# Mutating a minibinder against a Bacillota 8-oxo-dGTP diphosphatase

The starting design was a 69-residue minibinder built from strands and helices, and it had no reliably predicted position on its target, an 8-oxo-dGTP diphosphatase from Bacillota. Every structure and every effect on binding described here was computed rather than measured.

Target sequence: MEIWNAYTADGQLTDHTLTRGESIPDGLYHLVVECIIRHHDGSTLFMKRDSTKPSYPNYYEATAGGSALFGEIAEQAILREVREETGIELTVDQLRHHTHFVAHDDQCIFHCYWAETDWDKAAIQLQANETSNYIWVPQEKLKDFLETELVIPSQKDYVERLFLES

Starting binder sequence: MKIKEKKMEVLGYFFTFIDDPSTGFEENDEDAVFLAFMVLNRALRKNGLGDPKKFDKNYEEILEEAKKR

The two are predicted to dock like this:
Amino acid sequence: MEIWNAYTADGQLTDHTLTRGESIPDGLYHLVVECIIRHHDGSTLFMKRDSTKPSYPNYYEATAGGSALFGEIAEQAILREVREETGIELTVDQLRHHTHFVAHDDQCIFHCYWAETDWDKAAIQLQANETSNYIWVPQEKLKDFLETELVIPSQKDYVERLFLES
Amino acid sequence: MKIKEKKMEVLGYFFTFIDDPSTGFEENDEDAVFLAFMVLNRALRKNGLGDPKKFDKNYEEILEEAKKR
């Protein structure tokens, strides 16, 4: 059973909790965090979804993320999610760009980051039945990678906006 | 520091974007649209509706509605 803090739309913590899989009462929201991981050398990490995933099997995705748990602030949630999904240990001072928006129909407050790390590029952890591969895409090959590989479309556009446009 | 909000509706979905000095939100309205797409795609995946063919069709429609390039 996964428990979340409940917030108002303007980001004020309430004394309520939310449970994943249960309907969320009107006026309450939970935090969702997303992070794109870049290496100090300018490459971007993509994780390949396992062939058994119910949606987007065999697609690459650039974001690590998920819902903040009860008692977590956004930064704590993203450090935990990145560690769980990639094995990378980040610190808060490695987080860059903080996009903040509210998706009212999903009752989510989003905090979106990218991070810069000097982590060993070969030390990525795959999870059985979740991820089948990873790739660090050098900046000079990023455009071609996004055009030729199966990448989740919204993440492709987000990566293009962040790292390929001036 | 004054915090600005921008309310948007994209294909019947409602968003409020919050200007954060570290993000440059005001100069990145197109990025706000693409982040809304990311949310929609995540919701589709979460609910087992992540059919890439259906998403691609809706995605182009969303881009046309939101963009004035």

Each mutant was made from the working design, the best one up to that point, and compared with it.

## Ile18→Pro

Replacing Ile18 in the binder's second strand with proline left the ranking essentially unchanged. Proline usually suits a strand poorly, but neither version could be placed on the target with confidence, so there may have been little interface to damage. Isoleucine stayed.

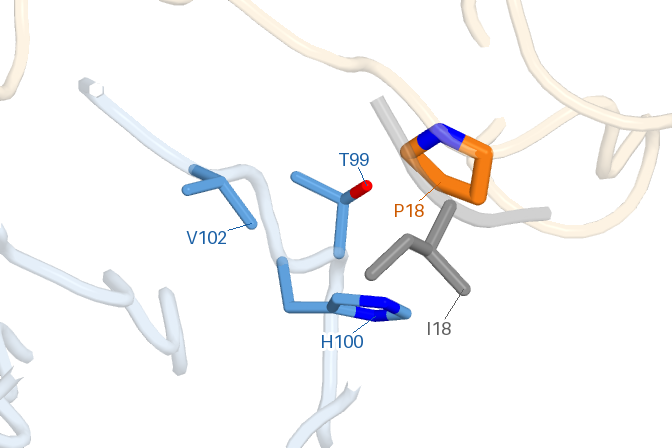
Ile18→Pro with target Thr99, His100 and Val102; close-ups show the old side chain in gray, the new one in orange and target residues in blue. Here and below, any dashes link polar atoms that lie close in one sampled model; the text goes by what most predictions agree on, which may be fewer bonds.

## Phe17→Tyr

The Phe17→Tyr mutant, altered in the same strand, ranked lower and was set aside. The mutation added only a hydroxyl to the ring. With no dependable pose before or after, the decline could not be traced to a contact.

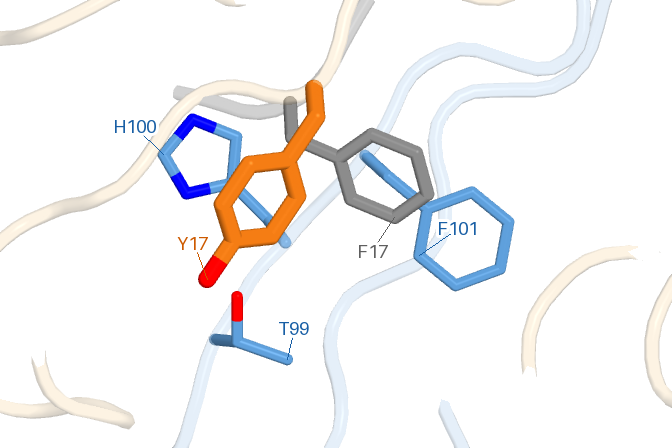
Phe17→Tyr, shown with target Thr99, His100 and Phe101.

## Phe14→Asn

Phe14→Asn, also in the second strand, was predicted to strengthen binding. The binder now took up a definite position. Asn14 lay against target His104, paired with it backbone to backbone, and hydrogen-bonded to target Asp105 through both backbone and side chain. A small amide probably suited this polar spot better than a phenyl ring, which has no comparable hydrogen bond to offer a carboxylate. This mutant became the working design.

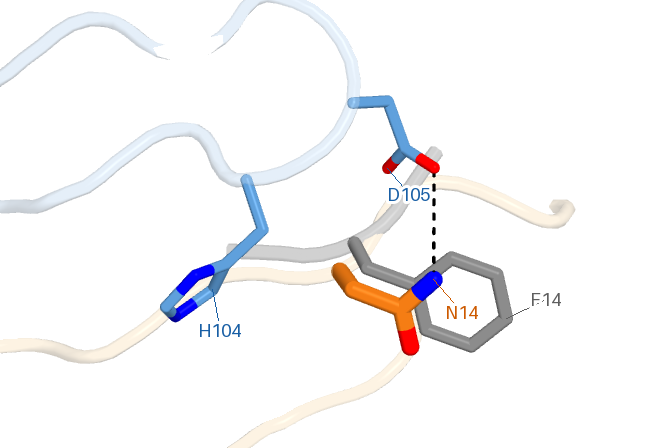
Phe14→Asn beside target His104 and Asp105.

## Leu63→Tyr

In the binder's second helix, Leu63→Tyr made no appreciable difference in silico. Leucine had only grazed target Asp157, and tyrosine only grazed target Arg161, suggesting a position too peripheral to matter much. Contacts gained and lost elsewhere brought no net benefit, and leucine was retained.

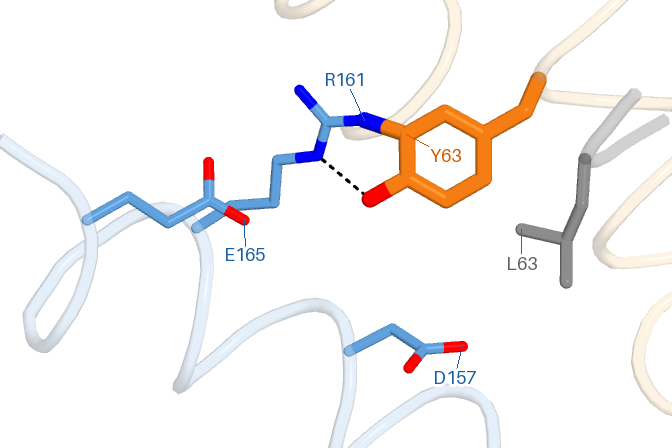
Leu63→Tyr, with target Asp157, Arg161 and Glu165.

## Thr16→Leu

The second-strand mutation Thr16→Leu was predicted to weaken binding severely. Thr16 had paired its backbone with target Val102 while resting against target His104 and hydrogen-bonding to it. With leucine, the binder no longer had a credible pose. Threonine both favors strand geometry and carries a hydroxyl, and losing either property could have undone the pairing. Thr16 was kept.

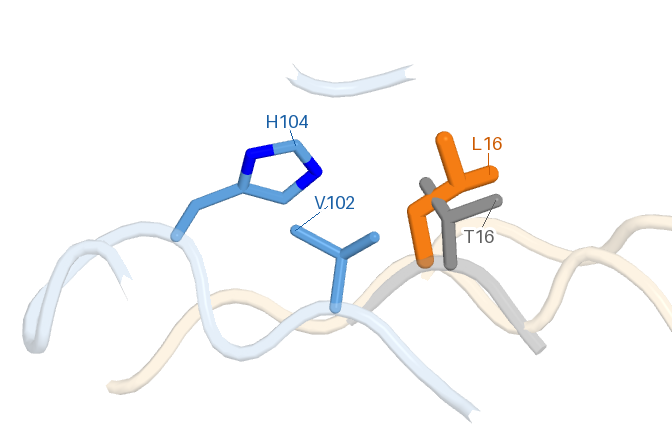
Thr16→Leu beside target Val102 and His104.

## Val39→Phe

Val39→Phe, in the binder's first helix, outperformed the working design in silico. Valine had touched target Glu34, Phe101, Phe110, Cys112 and Tyr158, and phenylalanine met the same residues. The larger ring probably filled this mostly hydrophobic, aromatic pocket more completely, showing how a fit may improve without new partners. The mutation was carried forward alongside Asn14.

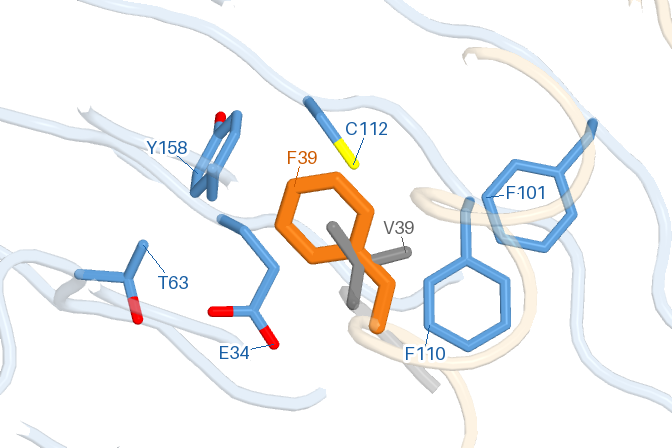
Val39→Phe among target Glu34, Thr63, Phe101, Phe110, Cys112 and Tyr158.

## Phe34→Glu

Changing the binder's Phe34, in the first helix, to glutamate was expected to hurt. The ring had lain against target Ser154, Asp157, Tyr158 and Arg161. Glutamate gave up that packing for a salt bridge with Arg161 and brought its negative charge close to Asp157. Binder Glu30 also lost its own bridge to Arg161, so the new ion pair seemed merely to replace an existing one. The mutant was dropped.

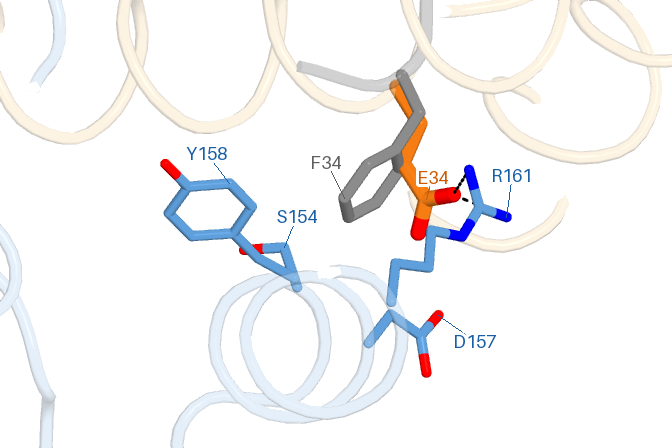
Binder Phe34→Glu facing target Ser154, Asp157, Tyr158 and Arg161.

## Ile18→Pro alongside Asn14 and Phe39

Made in the current working design, Ile18→Pro ranked lower. Isoleucine had formed a backbone hydrogen bond with target His100 and nestled against both His100 and Phe101. Proline, which lacks a backbone amide hydrogen, kept only the packing with His100. The same mutation had been neutral earlier, presumably because there had been no settled strand pairing to interrupt. Ile18 remained.

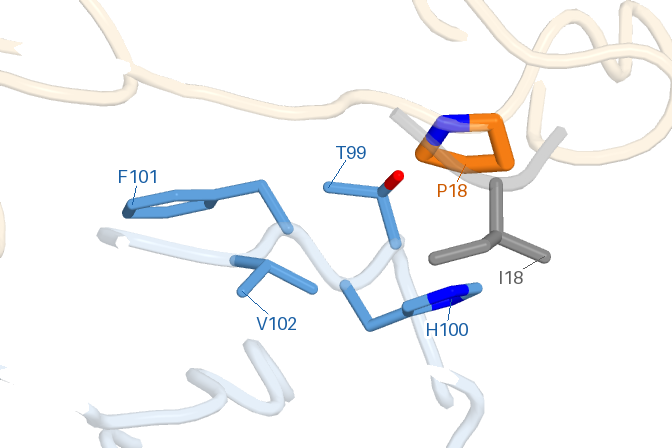
Ile18→Pro along target Thr99, His100, Phe101 and Val102.

## Leu40→Pro

Leu40→Pro, in the first helix, underperformed in silico and was not kept. Leucine had contacted target Ala103, Asp106 and Phe110, whereas proline met Phe101 and Phe110. Binder Asn14 also lost a hydrogen bond to target Asp105. Proline's shorter reach and its tendency to distort helices could both have contributed.

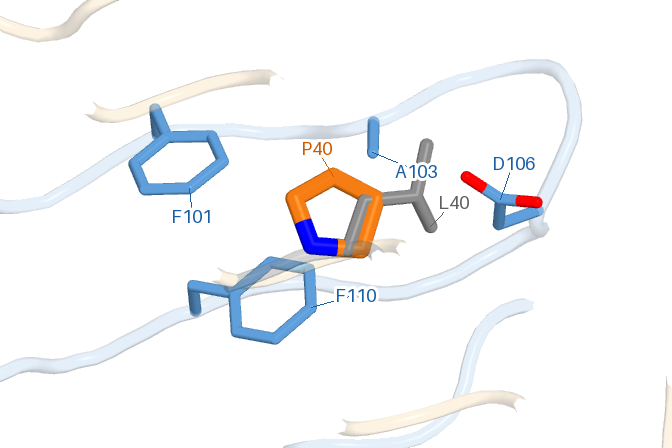
Leu40→Pro near target Phe101, Ala103, Asp106 and Phe110.

## Phe34→Trp

Tryptophan in place of binder Phe34 was predicted to weaken binding. It still touched target Ser154, Asp157 and Arg161 but no longer met Tyr158. The bulkier ring may have been hard to seat against this target helix. A new hydrogen bond from binder Asp56 to target Tyr56 did not rescue the mutant, which was discarded.

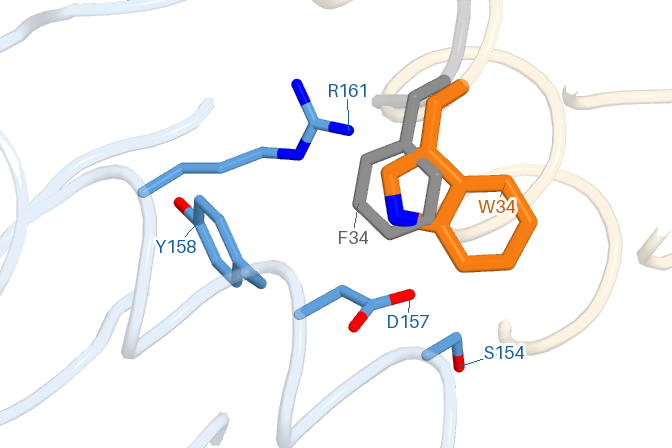
Binder Phe34→Trp with target Ser154, Asp157, Tyr158 and Arg161.

## Phe34→Val

The binder mutation Phe34→Val ranked higher. Of the ring's former partners, valine retained only target Arg161, so its own contacts did not explain the gain. Elsewhere, binder Asp31 came to rest on Arg161, and binder Asn47 and Asp56 hydrogen-bonded to target His30 and Tyr56, respectively. A compact nonpolar side chain may have let the rest of the binder settle, without the bulk of a ring or the charge of glutamate. Val34 joined the working design.

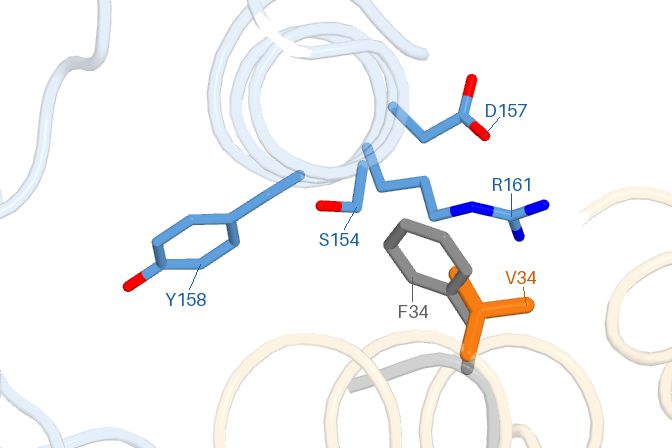
Binder Phe34→Val opposite target Ser154, Asp157, Tyr158 and Arg161.

## Glu27→Thr

Glu27→Thr, in the loop before the binder's first helix, was expected to help. Glutamate had made no consistent contact with the target, and threonine only brushed target Thr99, but the binder shifted its position. Binder Tyr13 now met target Asp105, binder Phe25 met target Thr99, and binder Asn28 hydrogen-bonded to target Arg161.

Meanwhile, binder Asp31 and Val34 stopped packing against Arg161, and Asp31 was no longer near the like charge of target Glu165. The benefit therefore appeared indirect, arising from the rearranged interface. Thr27 was carried forward.

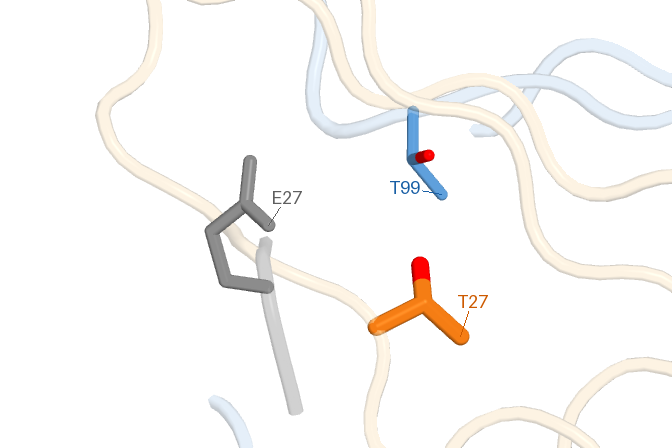
Glu27→Thr, shown with target Thr99.

## Asn28→Thr

At the next loop position, Asn28→Thr ranked level with the working design. Threonine preserved the hydrogen bond to target Arg161, suggesting that either small polar side chain could serve. Binder Met38 gained a contact with target Gln155, while binder Arg45 lost one with target Ile152. Asparagine stayed.

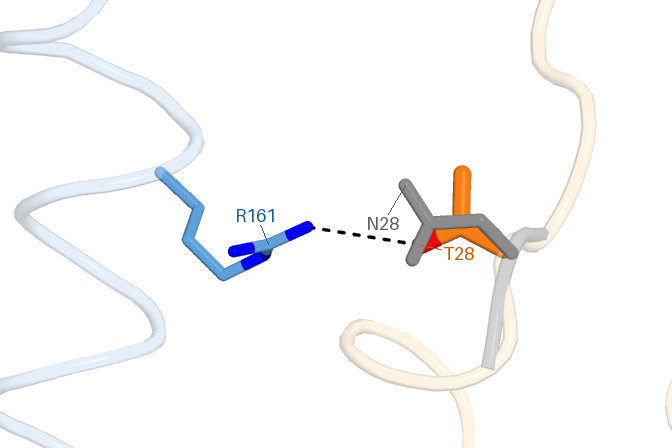
Asn28→Thr beside target Arg161.

## Val34→Ile

Predicted binding hardly changed with the binder mutation Val34→Ile. In the shifted pose, valine lay against target Asp157 and Tyr158. Isoleucine kept these and also reached Arg161, but binder Asn28 lost its hydrogen bond to that arginine. Both branched aliphatic residues seemed to fit, and valine was retained.

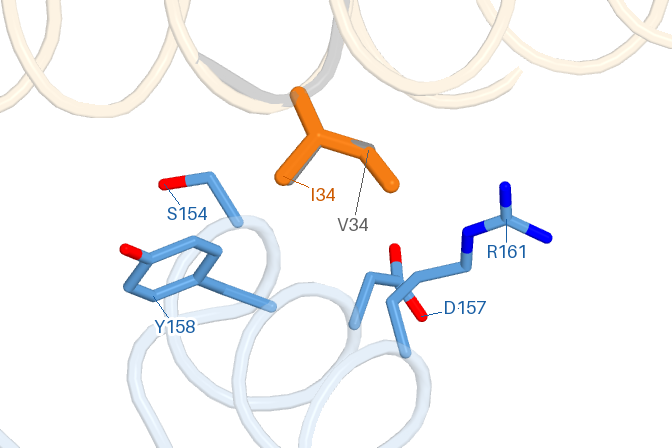
Binder Val34→Ile facing target Ser154, Asp157, Tyr158 and Arg161.

## Phe39→Arg

The Phe39→Arg mutant ranked far lower. By now the binder's ring sat among target Phe101, Ala103, Asp106, Cys108 and Phe110. Arginine still touched Phe101, Cys108 and Phe110 and even formed a salt bridge with Asp106, but that probably could not repay the cost of burying a charge in a largely nonpolar pocket. Binder Ile18, Leu35 and Arg45 lost contacts as well. Phe39 was kept.

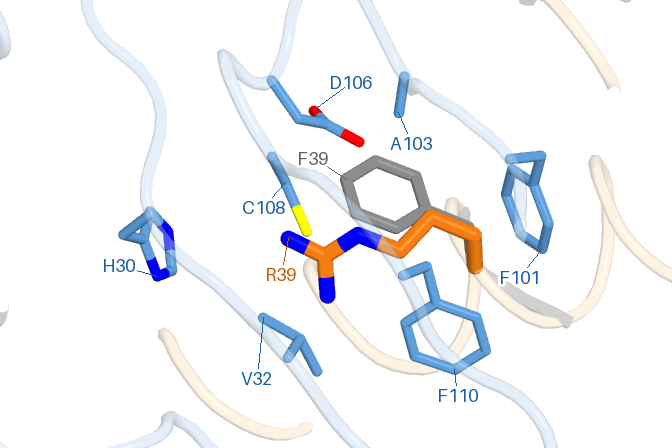
Phe39→Arg among target residues including Phe101, Ala103, Asp106, Cys108 and Phe110.

## Arg45→His

Arg45→His, late in the first helix, was roughly neutral in silico. Arginine had leaned on target Tyr56 and Ile152 and formed a salt bridge with target Glu61, but it also lay near the positive charge of target Arg49. Histidine kept the Tyr56 contact and made a backbone hydrogen bond to target Ser55. Losing an attraction and a repulsion together may have evened out. The working design retained Arg45.

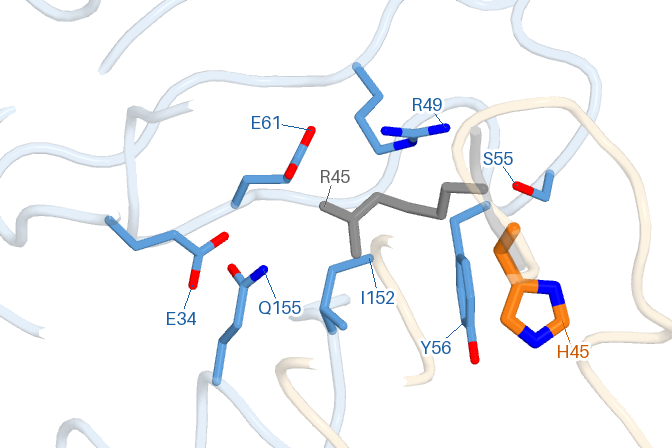
Arg45→His with target residues including Arg49, Ser55, Tyr56, Glu61 and Ile152.

## Asn41→Val

Asn41→Val, in the same helix, was predicted to weaken binding greatly and was rejected. Asparagine had rested against target Tyr56 and hydrogen-bonded to it, whereas the mutant could not be positioned reliably at all. Those contacts had also disappeared in Arg45→His without a penalty, so their loss alone was an incomplete explanation. Valine's branching near the backbone, which suits helices poorly, or its nonpolar surface may have mattered too.

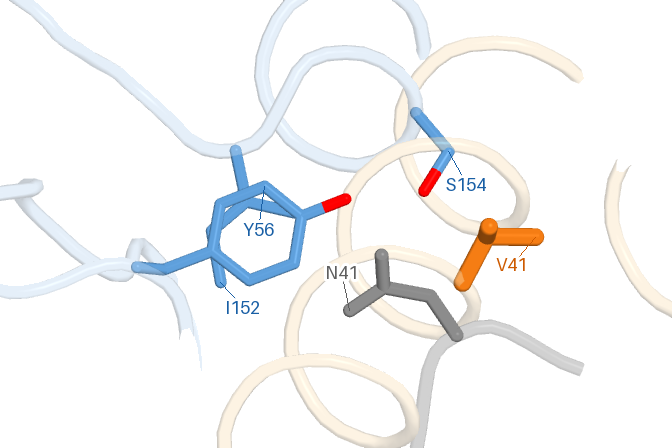
Asn41→Val laid onto the earlier design's pose, with target Tyr56, Ile152 and Ser154.

## Tyr13→Asn

In the second strand, Tyr13→Asn was expected neither to help nor to hurt. Tyrosine had lain against target Asp105, while asparagine only skimmed Asp105 and Asp106. Binder Asn14 lost a hydrogen bond to Asp105, but binder Pro52 and Lys53 gained contacts with target Ser55 and Tyr56, respectively, perhaps compensating. Tyr13 stayed.

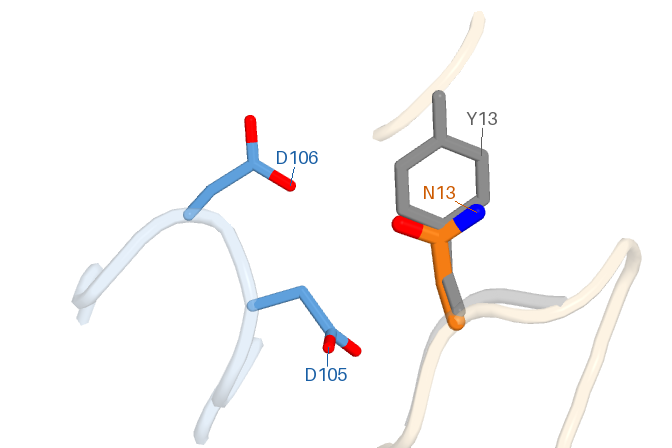
Tyr13→Asn beside target Asp105 and Asp106.

## The final design

The best design combined Phe14→Asn, Glu27→Thr, Phe34→Val and Val39→Phe. It ranked far above the start and had a confidently predicted interface.

Final binder sequence: MKIKEKKMEVLGYNFTFIDDPSTGFETNDEDAVVLAFMFLNRALRKNGLGDPKKFDKNYEEILEEAKKR

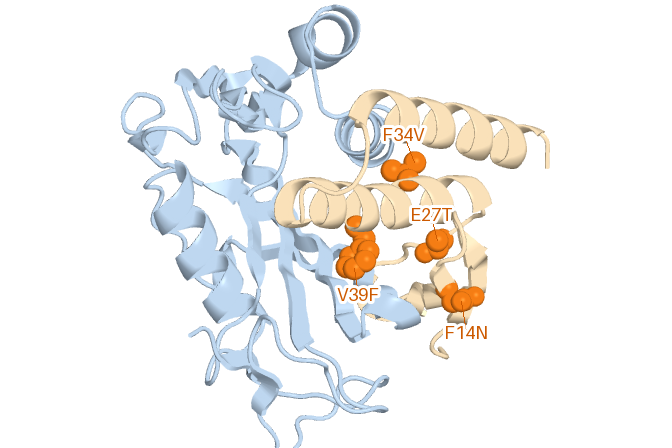
The final complex, with the target in pale blue, the binder in pale orange and the side chains that differ from the start as orange spheres.

## What the predictions favored against this target

The predictions favored a binder strand paired with the target's backbone, with binder positions 14, 16 and 18 opposite target His104, Val102 and His100. Small hydrogen-bonding side chains, Asn14 and Thr16, suited the polar end near target His104 and Asp105, while the binder's hydrophobic Phe15, Phe17 and Ile18 gathered around target Phe101.

On the binder's first helix, they favored an aromatic ring at position 39, in the pocket lined by target Phe101 and Phe110, and a compact aliphatic residue, valine or isoleucine, at position 34. Binder Leu35 and Met38 extended this packing across target Tyr158.

Polar contacts surrounded that core. Binder Asn41 and Asp56 engaged target Tyr56, binder Arg42 paired with target Glu34, and binder Asn28, Glu30 and Asp31 met target Arg161. Threonine was preferred to glutamate at binder position 27, and positions 13, 28, 45 and 63 each tolerated the one substitution tried.

The binder changes to avoid, according to the predictions, were above all leucine at 16, arginine at 39 and valine at 41, followed by proline at 18 or 40, phenylalanine at 14, and an aromatic or acidic side chain at 34.